Scientist: The binder covers an acidic patch of the target, where an exposed loop and the edge of a strand lie beside helices. The target is a DUF2007 domain-containing protein from Alphaproteobacteria, or possibly one domain of it.

The target sequence is: MIAIIKTNNPVTMSFARSVLQDSDIGFFMADVNASILEGSVGAILIRLMIIDEDEADARKALIAAGLEKELEPPSK

The starting antibody Fv is: VH: EVQLVESGGGLVKPGGSLKLSCAASGFPFEYRSMSWVRQTPEKRLEWVAMIRWYGGDKYYPDSVKGRFTISRDNAKNTLYLQMSSLRSEDTAMYYCARHGFLPKFNYWGQGTLVTVSA VL: DIQMTQSPASQSASLGESVTITCLASQTINNKLAWYQQKPGKSPQLLIYAASTLADGVPSRFSGSGSGTKFSFKISSLQAEDFVSYYCQQDYSYPWTFGGGTKLEIK

Predicted complex (target, then binder):
């Protein structure tokens, strides 16, 4: 599993989820280090997780939808 | 290695019921949408059911809606098709298919034969 | 429902020739078209998706083109193993539908 997007923007997350769902790419959401940064404002990011083998297709779909600037760096 | 193995086919009388199974291995099953596709004796291909990854939405064409139910057990890596009120036109080879990028079928099982005959 | 009209239903050709198979959609499906190959006694196998993109491991003699309502599938330099059946399928809207198939026979 890899994180394709990390964000605290609910609009970005909702849109990215809809793009992945329309492309039939399985995902789930995970918090990033919220317990380590207790009391820290803006340190809580939600991770949009996909399986490793979907990375190329997920990036293609998210770029086509205009979310290129939101993407995490390629894992390779 | 991706493997899909269907079972549960057989001979059944019209109006009868049958439950098909598809054992999946070699991939993260719970993160893949799955379908059943059938091929009639006339060699026509017809999509008959899909279930989204994890246990999401289910979709059916009108020809089987209300008679067929697709389901999945992610703990057992198994896809199911419960068929009821079977008709002679349901006679077909039933394939389990895994979706790839976009809803297209990039892996297929070998099929299980269902014959509906008086 | 979107009807897929595939032609021809059967086609004869010789080794090394080229053939073209056509699918017509009853309404626009943009580029949401796949092509499958089916050998006798086997399940279908994906060859082409998004009208023109080859699936992994598919030989370059296979190609696809088209958008909207008219789509073509071409096999160049026919090999003996290519004389089997082919199907198109739209994945634009539910219910997903297949063409009627084309059986390719050796002359």
């Amino acid at each position: 599993m890899i994180a394709i997007i990390k964000t605290n923007n609910p609009v970005t997350m909702s849109f990215a989820r809809s793009v992945l769902q329309d492309s039939d790419i399985g995902f789930f959401m995970a918090d990033v280090n919220a317990s380590i940064l207790e009391g820290s404002v803006g340190a809580i990011l939600i991770r949009l997780m996909i399986i490793d083998e979907d990375e190329a297709d997920a990036r293609k779909a998210l770029i086509a939808a205009g979310l290129e600037k939101e993407l995490e760096p390629p894992s390779k | 290695e991706v493997q899909l193995v269907e079972s549960g086919g057989g001979l059944v009388k019209p109006g009868g019921s049958l439950k098909l199974s598809c054992a999946a291995s070699g991939f993260p099953f719970e993160y893949r949408s799955m379908s059943w596709v059938r091929q009639t004796p006339e060699k026509r291909l017809e999509w008959v059911a899909m279930i989204r990854w994890y246990g999401g939405d289910k979709y059916y064409p009108d020809s089987v809606k209300g008679r067929f139910t697709i389901s999945r057990d992610n703990a057992k890596n198994t896809l199911y098709l419960q068929m009821s009120s079977l008709r002679s036109e349901d006679t077909a080879m039933y394939y389990c298919a895994r979706h790839g990028f976009l809803p297209k079928f990039n892996y297929w099982g070998q099929g299980t034969l269902v014959t509906v005959s008086a | 429902d979107i009807q897929m009209t595939q032609s021809p239903a059967s086609q004869s050709a010789s080794l090394g020739e080229s053939v073209t198979i056509t699918c017509l959609a009853s309404q626009t499906i943009n580029n949401k078209l796949a092509w499958y190959q089916q050998k006798p006694g086997k399940s279908p196998q994906l060859l082409i998706y998004a009208a023109s993109t080859l699936a992994d491991g598919v030989p370059s003699r296979f190609s696809g083109s088209g958008s909207g309502t008219k789509f073509s599938f071409k096999i160049s330099s026919l090999q003996a193993e290519d004389f089997v059946s082919y199907y198109c399928q739209q994945d634009y809207s539910y219910p997903w539908t297949f063409g009627g198939g084309t059986k390719l026979e050796i002359k």

Colleague: All structures and binding changes here come from computation, not measurement. HC and LC mark the antibody's heavy and light chains, numbered sequentially, and residues without either label are the target's.

Scientist: HC His99, in CDR-H3, hydrogen-bonds to Asp24 in the target's loop. What's the verdict on HC His99Gly?

Colleague: Neutral, with predicted binding about unchanged, so the starting design stays. HC Gly99 makes no steady contact, but HC Phe101 leaves Ser23, Ile25 and Asp57 to lie against Asp24 and form a backbone hydrogen bond with it. That rearrangement may compensate.

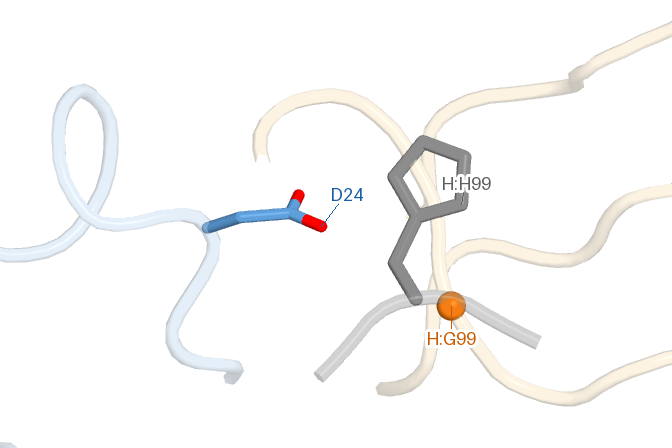
HC His99Gly near Asp24, with the old side chain gray, the new one orange and target residues blue. Here and below, any dashes link polar atoms that lie close in one sampled model; only those that persist from model to model count as bonds in the text.

Scientist: HC Arg32, in CDR-H1, rests against Ile51 and forms salt bridges with Glu53 and Asp54. How does predicted affinity change with HC Arg32Pro?

Colleague: It falls, and the mutant can't be placed reliably on the target. Proline removes a positive charge facing acidic residues and restricts the backbone, and either could be responsible.

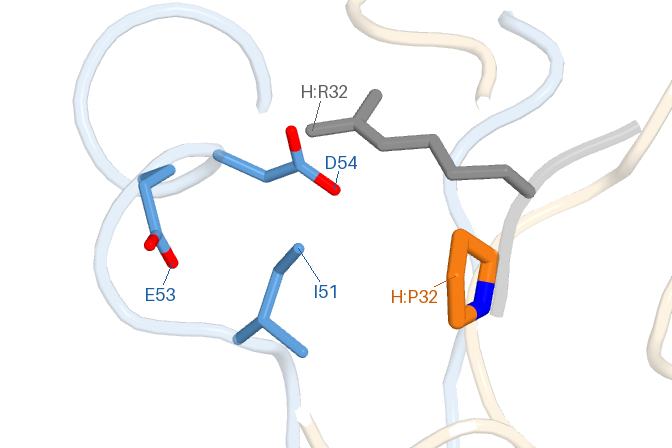
HC Arg32Pro with Ile51, Glu53 and Asp54.

Scientist: Next door, HC Tyr31 lies against Met1, Gly26 and Phe28. Does HC Tyr31Pro cost us anything?

Colleague: Yes, it is predicted to lose binding. The modelled complex is too uncertain to read contacts from. Proline may be too short to cover that surface, or may distort CDR-H1.

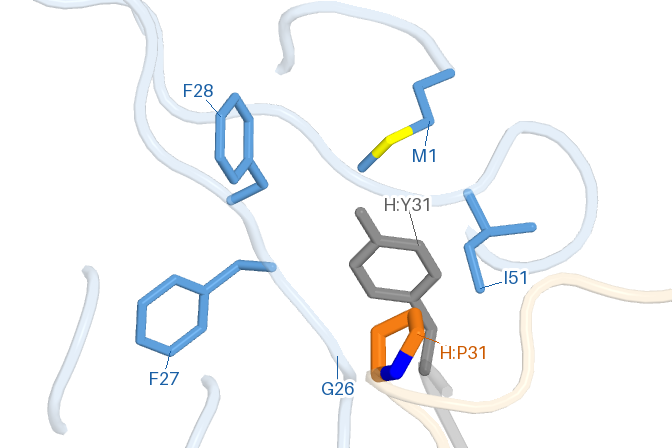
HC Tyr31Pro with Met1, Gly26, Phe27, Phe28 and Ile51.

Scientist: HC Leu102, in CDR-H3, touches Ser23 and shares a backbone-to-backbone hydrogen bond with it. Is a mutant combining HC Leu102Asn with the salt-bridge substitution HC Arg32Pro a stronger binder than the best design so far?

Colleague: No, it is predicted to be weaker, with no dependable binding position. HC Arg32Pro is unfavourable alone, so we learn little about the asparagine except that it offers no rescue.

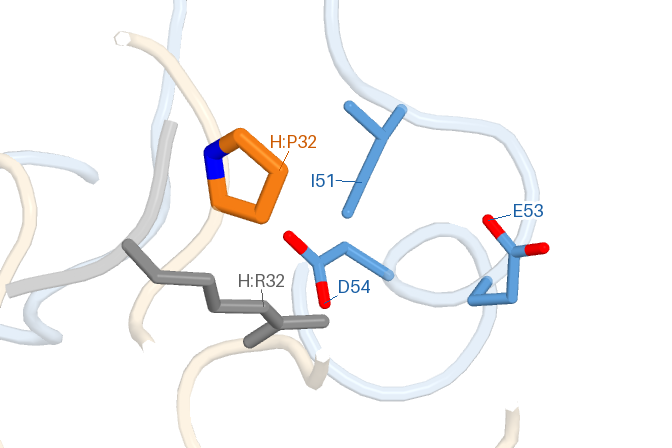
HC Arg32Pro in the double mutant, with Ile51, Glu53 and Asp54.

Scientist: HC Trp53, in CDR-H2, covers Ile25, Gly26 and Phe27. Predict the effect of HC Trp53Phe on complex formation.

Colleague: It is predicted to be essentially unaffected, so tryptophan stays. Phenylalanine covers the same stretch and also reaches Gln21, while HC His99 settles against Asp24. A smaller aromatic ring seems sufficient for this loop.

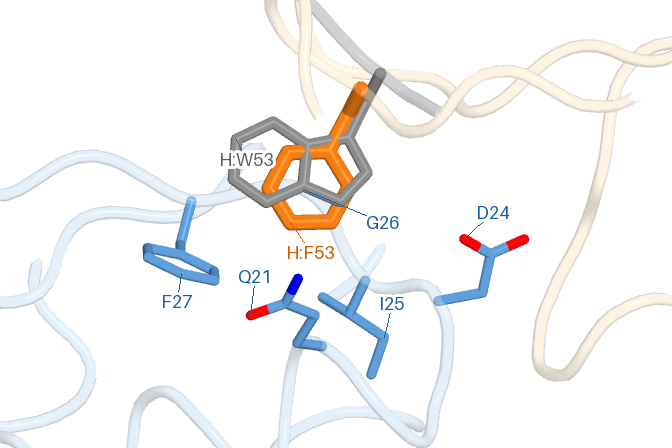
HC Trp53Phe with Gln21, Asp24, Ile25, Gly26 and Phe27.

Scientist: HC Glu30, in CDR-H1, has no steady contact with the target. Is HC Glu30Gln an improvement or a regression?

Colleague: Neither. It is predicted to perform on par, and we leave it behind. Glutamine makes no lasting contact either, so this charge is probably too far from the acidic surface to matter.

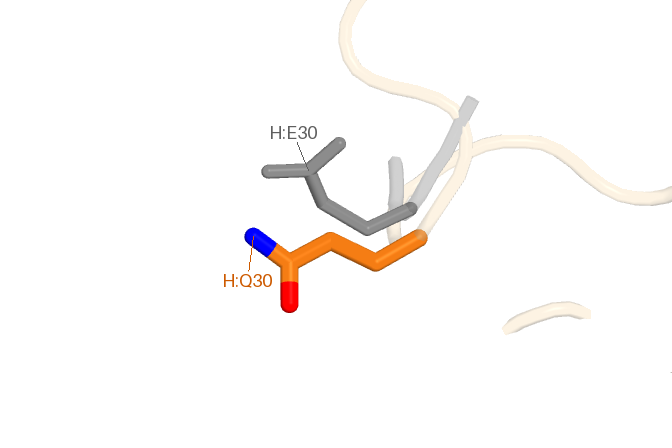
HC Glu30Gln, with no target residue close enough to be drawn.

Scientist: HC Phe101, in CDR-H3, sits against Ser23, Ile25 and Asp57. What's the verdict on HC Phe101Arg?

Colleague: Neutral in the prediction, so phenylalanine remains. Of those contacts, arginine keeps only Asp57, without forming a salt bridge, and HC Tyr54 gains a hydrogen bond to Arg17. The gains and losses may roughly cancel.

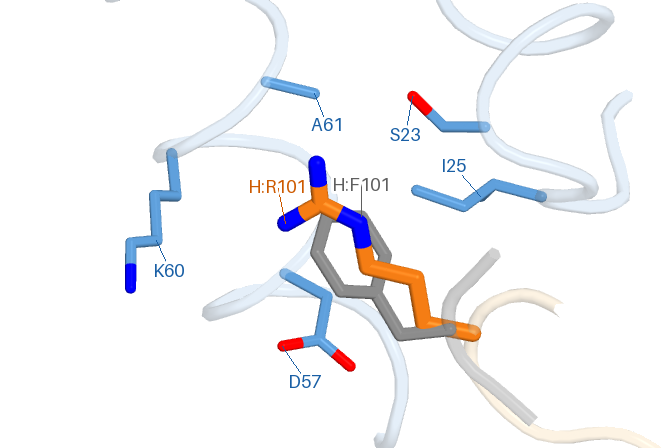
HC Phe101Arg with Ser23, Ile25, Asp57, Lys60 and Ala61.

Scientist: HC Arg98, at the base of CDR-H3, only grazes Glu53. What does HC Arg98Gln do to predicted affinity?

Colleague: It falls, and the way the antibody docks becomes uncertain. So faint a contact doesn't explain that by itself. The arginine may attract the acidic helix from a distance, or support the shape of CDR-H3.

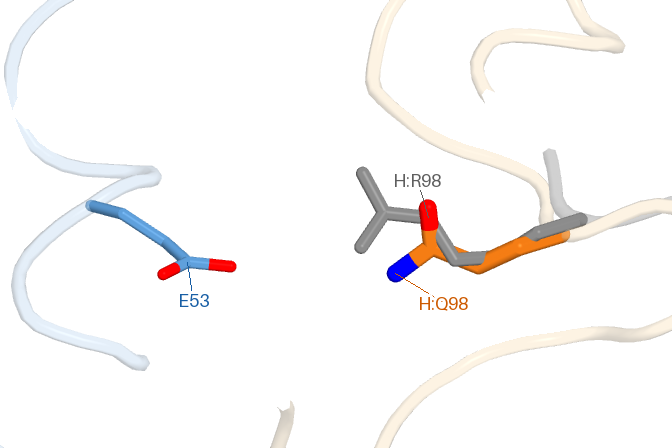
HC Arg98Gln with Glu53.

Scientist: Back to HC Tyr31, against Met1, Gly26 and Phe28. Does HC Tyr31Leu cost us any binding?

Colleague: No, it gains predicted binding and becomes the best design so far. Leucine keeps Met1 and exchanges Gly26 and Phe28 for Ile51. Its flexible, branched hydrocarbon side chain probably fits those nonpolar neighbours better than a flat ring does.

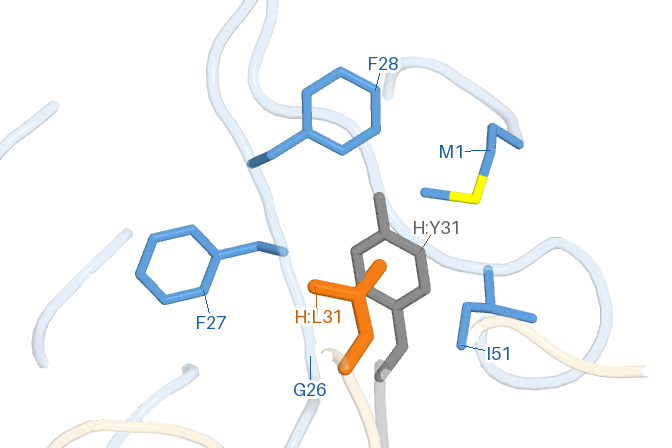
HC Tyr31Leu with Met1, Gly26, Phe27, Phe28 and Ile51.

Scientist: Now HC Leu31 touches Met1 and Ile51, and HC Trp53 spans Asp24 through Phe27. Is the mutant with HC Leu31Met and HC Trp53Ile a stronger binder?

Colleague: No, it is predicted to be far weaker, and no trustworthy arrangement of the complex emerges. Losing the aromatic face over the loop could hurt, as could replacing leucine's shape, but we can't separate the two.

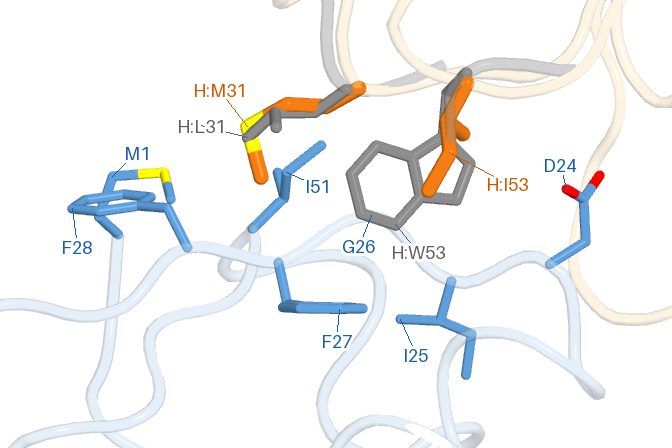
HC Leu31Met and HC Trp53Ile with Met1, Asp24 through Phe28, and Ile51.

Scientist: HC Pro103, in CDR-H3, makes no steady contact. What should HC Pro103Phe do to complex formation?

Colleague: It is predicted to favour it strongly, and joins HC Leu31 in the best design so far. The ring lies against Asp24, while HC His99 loses its hydrogen bond to that residue. Phenylalanine probably fills unused space at the interface, and removing proline may also let the loop relax.

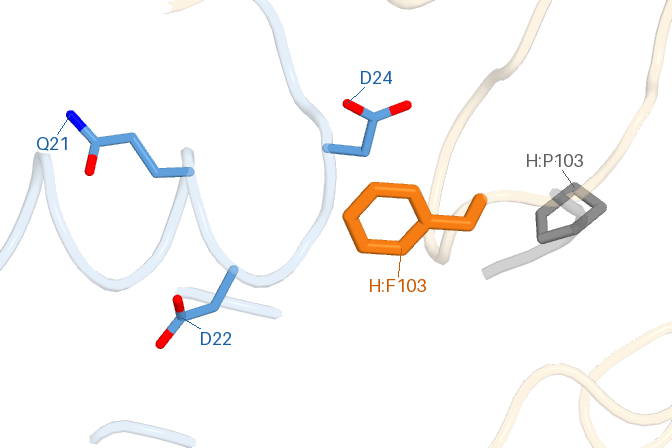
HC Pro103Phe with Gln21, Asp22 and Asp24, the old binder superimposed on the new pose.

Scientist: HC Phe101 still touches Ser23, Ile25 and Asp57. Is HC Phe101Glu an improvement or a regression?

Colleague: A large predicted regression. Glutamate still reaches Ile25 and Asp57, but brings its negative charge close to that of Asp57. Repulsion is the likely cause, since arginine was tolerated here in the starting design.

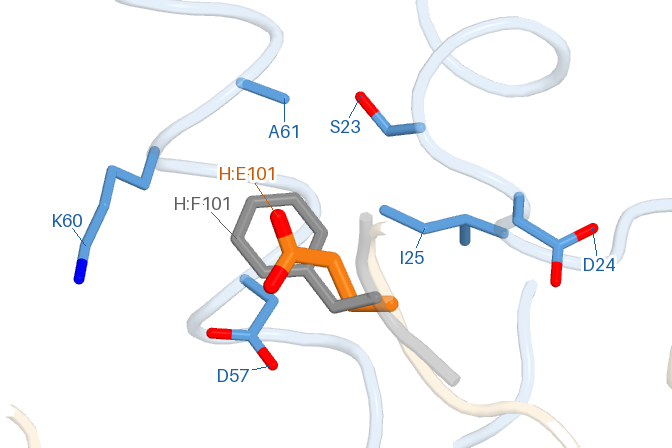
HC Phe101Glu with Ser23, Asp24, Ile25, Asp57, Lys60 and Ala61.

Scientist: HC Phe103 rests against Asp24. What's the verdict on HC Phe103Tyr?

Colleague: Unfavourable, with weaker predicted binding. Tyrosine keeps that contact, but HC Arg52, in CDR-H2, loses its salt bridge to Asp24. The added hydroxyl may crowd that pairing.

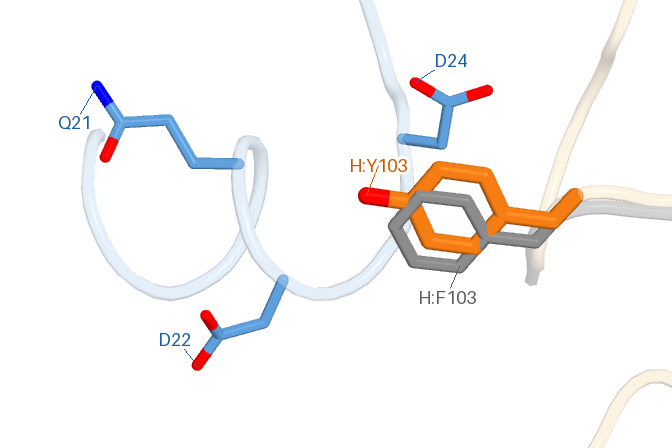
HC Phe103Tyr with Gln21, Asp22 and Asp24.

Scientist: HC Leu31 sits against Met1 and Ile51. How does predicted affinity respond to HC Leu31Ile?

Colleague: It falls. Isoleucine keeps Ile51 and trades Met1 for Gly26, Phe27 and Phe28, while LC Tyr49 gains a hydrogen bond to Asp57. The contacts alone don't account for the loss, especially as the proline and tyrosine results suggest shape matters here. Branching next to the backbone may fit less comfortably.

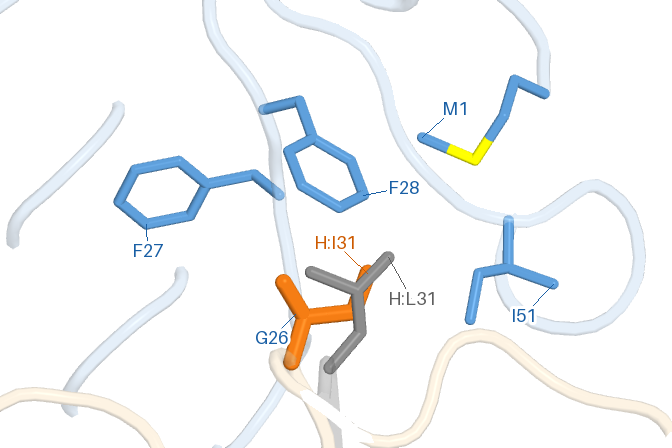
HC Leu31Ile with Met1, Gly26, Phe27, Phe28 and Ile51.

Scientist: LC Tyr49, a framework residue, just brushes Asp57 and Lys60. Does combining LC Tyr49Ile with HC Leu31His, at the Met1 and Ile51 contact, cost us anything?

Colleague: Yes, a great deal of predicted binding. Histidine only skims Met1, Ile51 and Gly26 through Phe28, and LC Ile49 has no steady contact. A polar ring may suit that nonpolar patch poorly, and isoleucine has no hydroxyl to offer Asp57, but either mutation or both could be responsible.

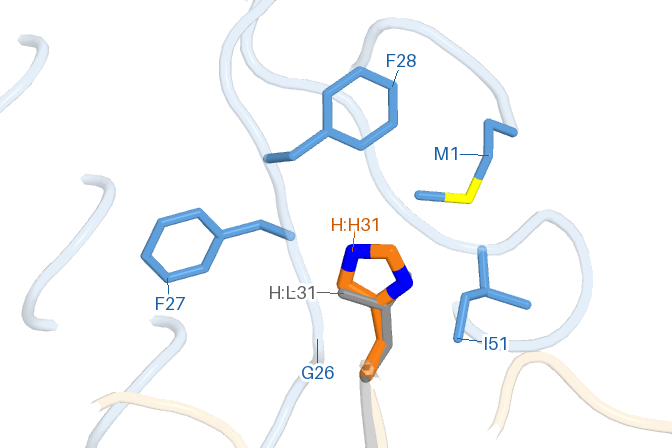
HC Leu31His in the double mutant, with Met1, Gly26, Phe27, Phe28 and Ile51.

Scientist: Take HC Phe103 again, against Asp24. Is the HC Phe103Lys mutant a stronger binder than the best design so far?

Colleague: No, weaker by prediction. Lysine touches Asp24 without forming a salt bridge, and HC His99 regains its hydrogen bond there. However, HC Arg52 loses both its salt bridge to Asp24 and its hydrogen bond to the Gln21 backbone. As with tyrosine, a polar tip seems to disturb that arginine.

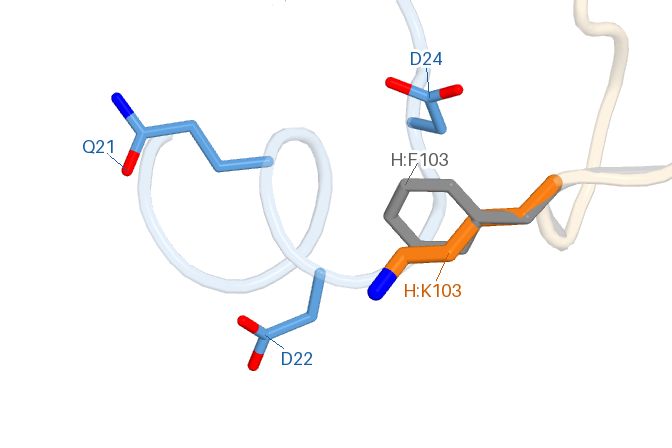
HC Phe103Lys with Gln21, Asp22 and Asp24.

Scientist: HC Phe101 contacts Ser23, Ile25 and Asp57, while LC Ala55, in CDR-L2, has no steady contact. Predict the effect of HC Phe101Pro with LC Ala55Glu on complex formation.

Colleague: It is predicted to be favoured, and both mutations are kept. Proline holds on to Ile25 and Asp57 and exchanges Ser23 for Asp54. LC Glu55 stays off the target, but LC Tyr49 now leans on Asp57 and hydrogen-bonds to it. Proline may stiffen CDR-H3 and leave room for that tyrosine, though neither mutation appears alone, so the credit can't be assigned.

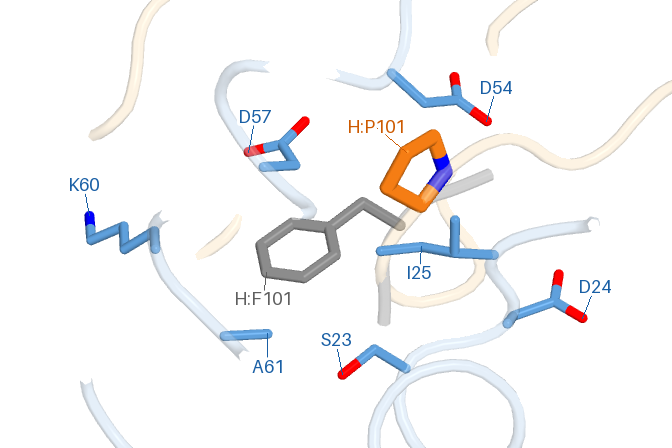
HC Phe101Pro in the double mutant, with Ser23, Asp24, Ile25, Asp54, Asp57, Lys60 and Ala61.

Scientist: Which design is best overall?

Colleague: That one, carrying HC Tyr31Leu, HC Phe101Pro, HC Pro103Phe and LC Ala55Glu. It is predicted to bind far better than the starting design, and its interface is modelled with confidence.

Its sequence is: VH: EVQLVESGGGLVKPGGSLKLSCAASGFPFELRSMSWVRQTPEKRLEWVAMIRWYGGDKYYPDSVKGRFTISRDNAKNTLYLQMSSLRSEDTAMYYCARHGPLFKFNYWGQGTLVTVSA VL: DIQMTQSPASQSASLGESVTITCLASQTINNKLAWYQQKPGKSPQLLIYAASTLEDGVPSRFSGSGSGTKFSFKISSLQAEDFVSYYCQQDYSYPWTFGGGTKLEIK

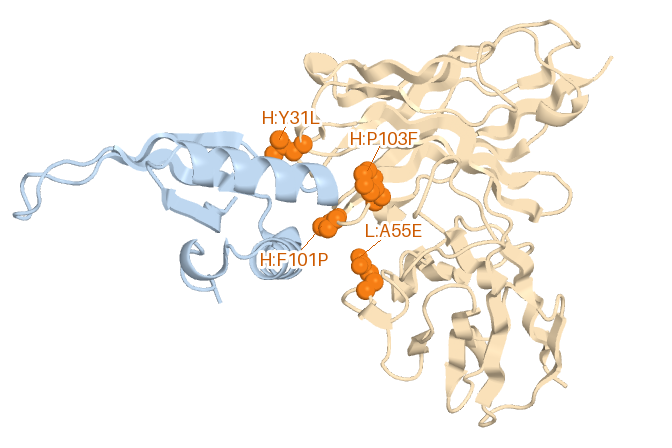
The whole final complex, with the target pale blue, the binder pale orange and side chains that differ from the start as orange spheres.

Scientist: So what does this target want from a binder?

Colleague: The predictions favour polar partners around Asp24 with nonpolar cover beside them. HC Ser33 hydrogen-bonds to it, HC Arg52 forms a salt bridge, and HC Phe103 lies against it. Nearby, HC Leu102 pairs with the Ser23 backbone and HC Tyr54 hydrogen-bonds to Arg17.

For the acidic helix, they favour positive side chains: HC Arg32 meets Glu53 and Asp54, HC Arg98 meets Glu53, and HC Lys104 meets Asp57, which also accepts a hydrogen bond from LC Tyr49. For the nonpolar surface, they favour leucine at HC 31 against Met1 and Ile51, with HC Pro28 alongside, and an aromatic ring at HC 53 over Ile25 through Phe27.

HC 101 accepts phenylalanine, arginine or, together with LC Glu55, proline. The predictions argue against a negative charge there, proline at HC 31 or HC 32, isoleucine in place of HC Leu31, glutamine in place of HC Arg98, and polar-tipped replacements for HC Phe103 that cost HC Arg52 its hold on Asp24.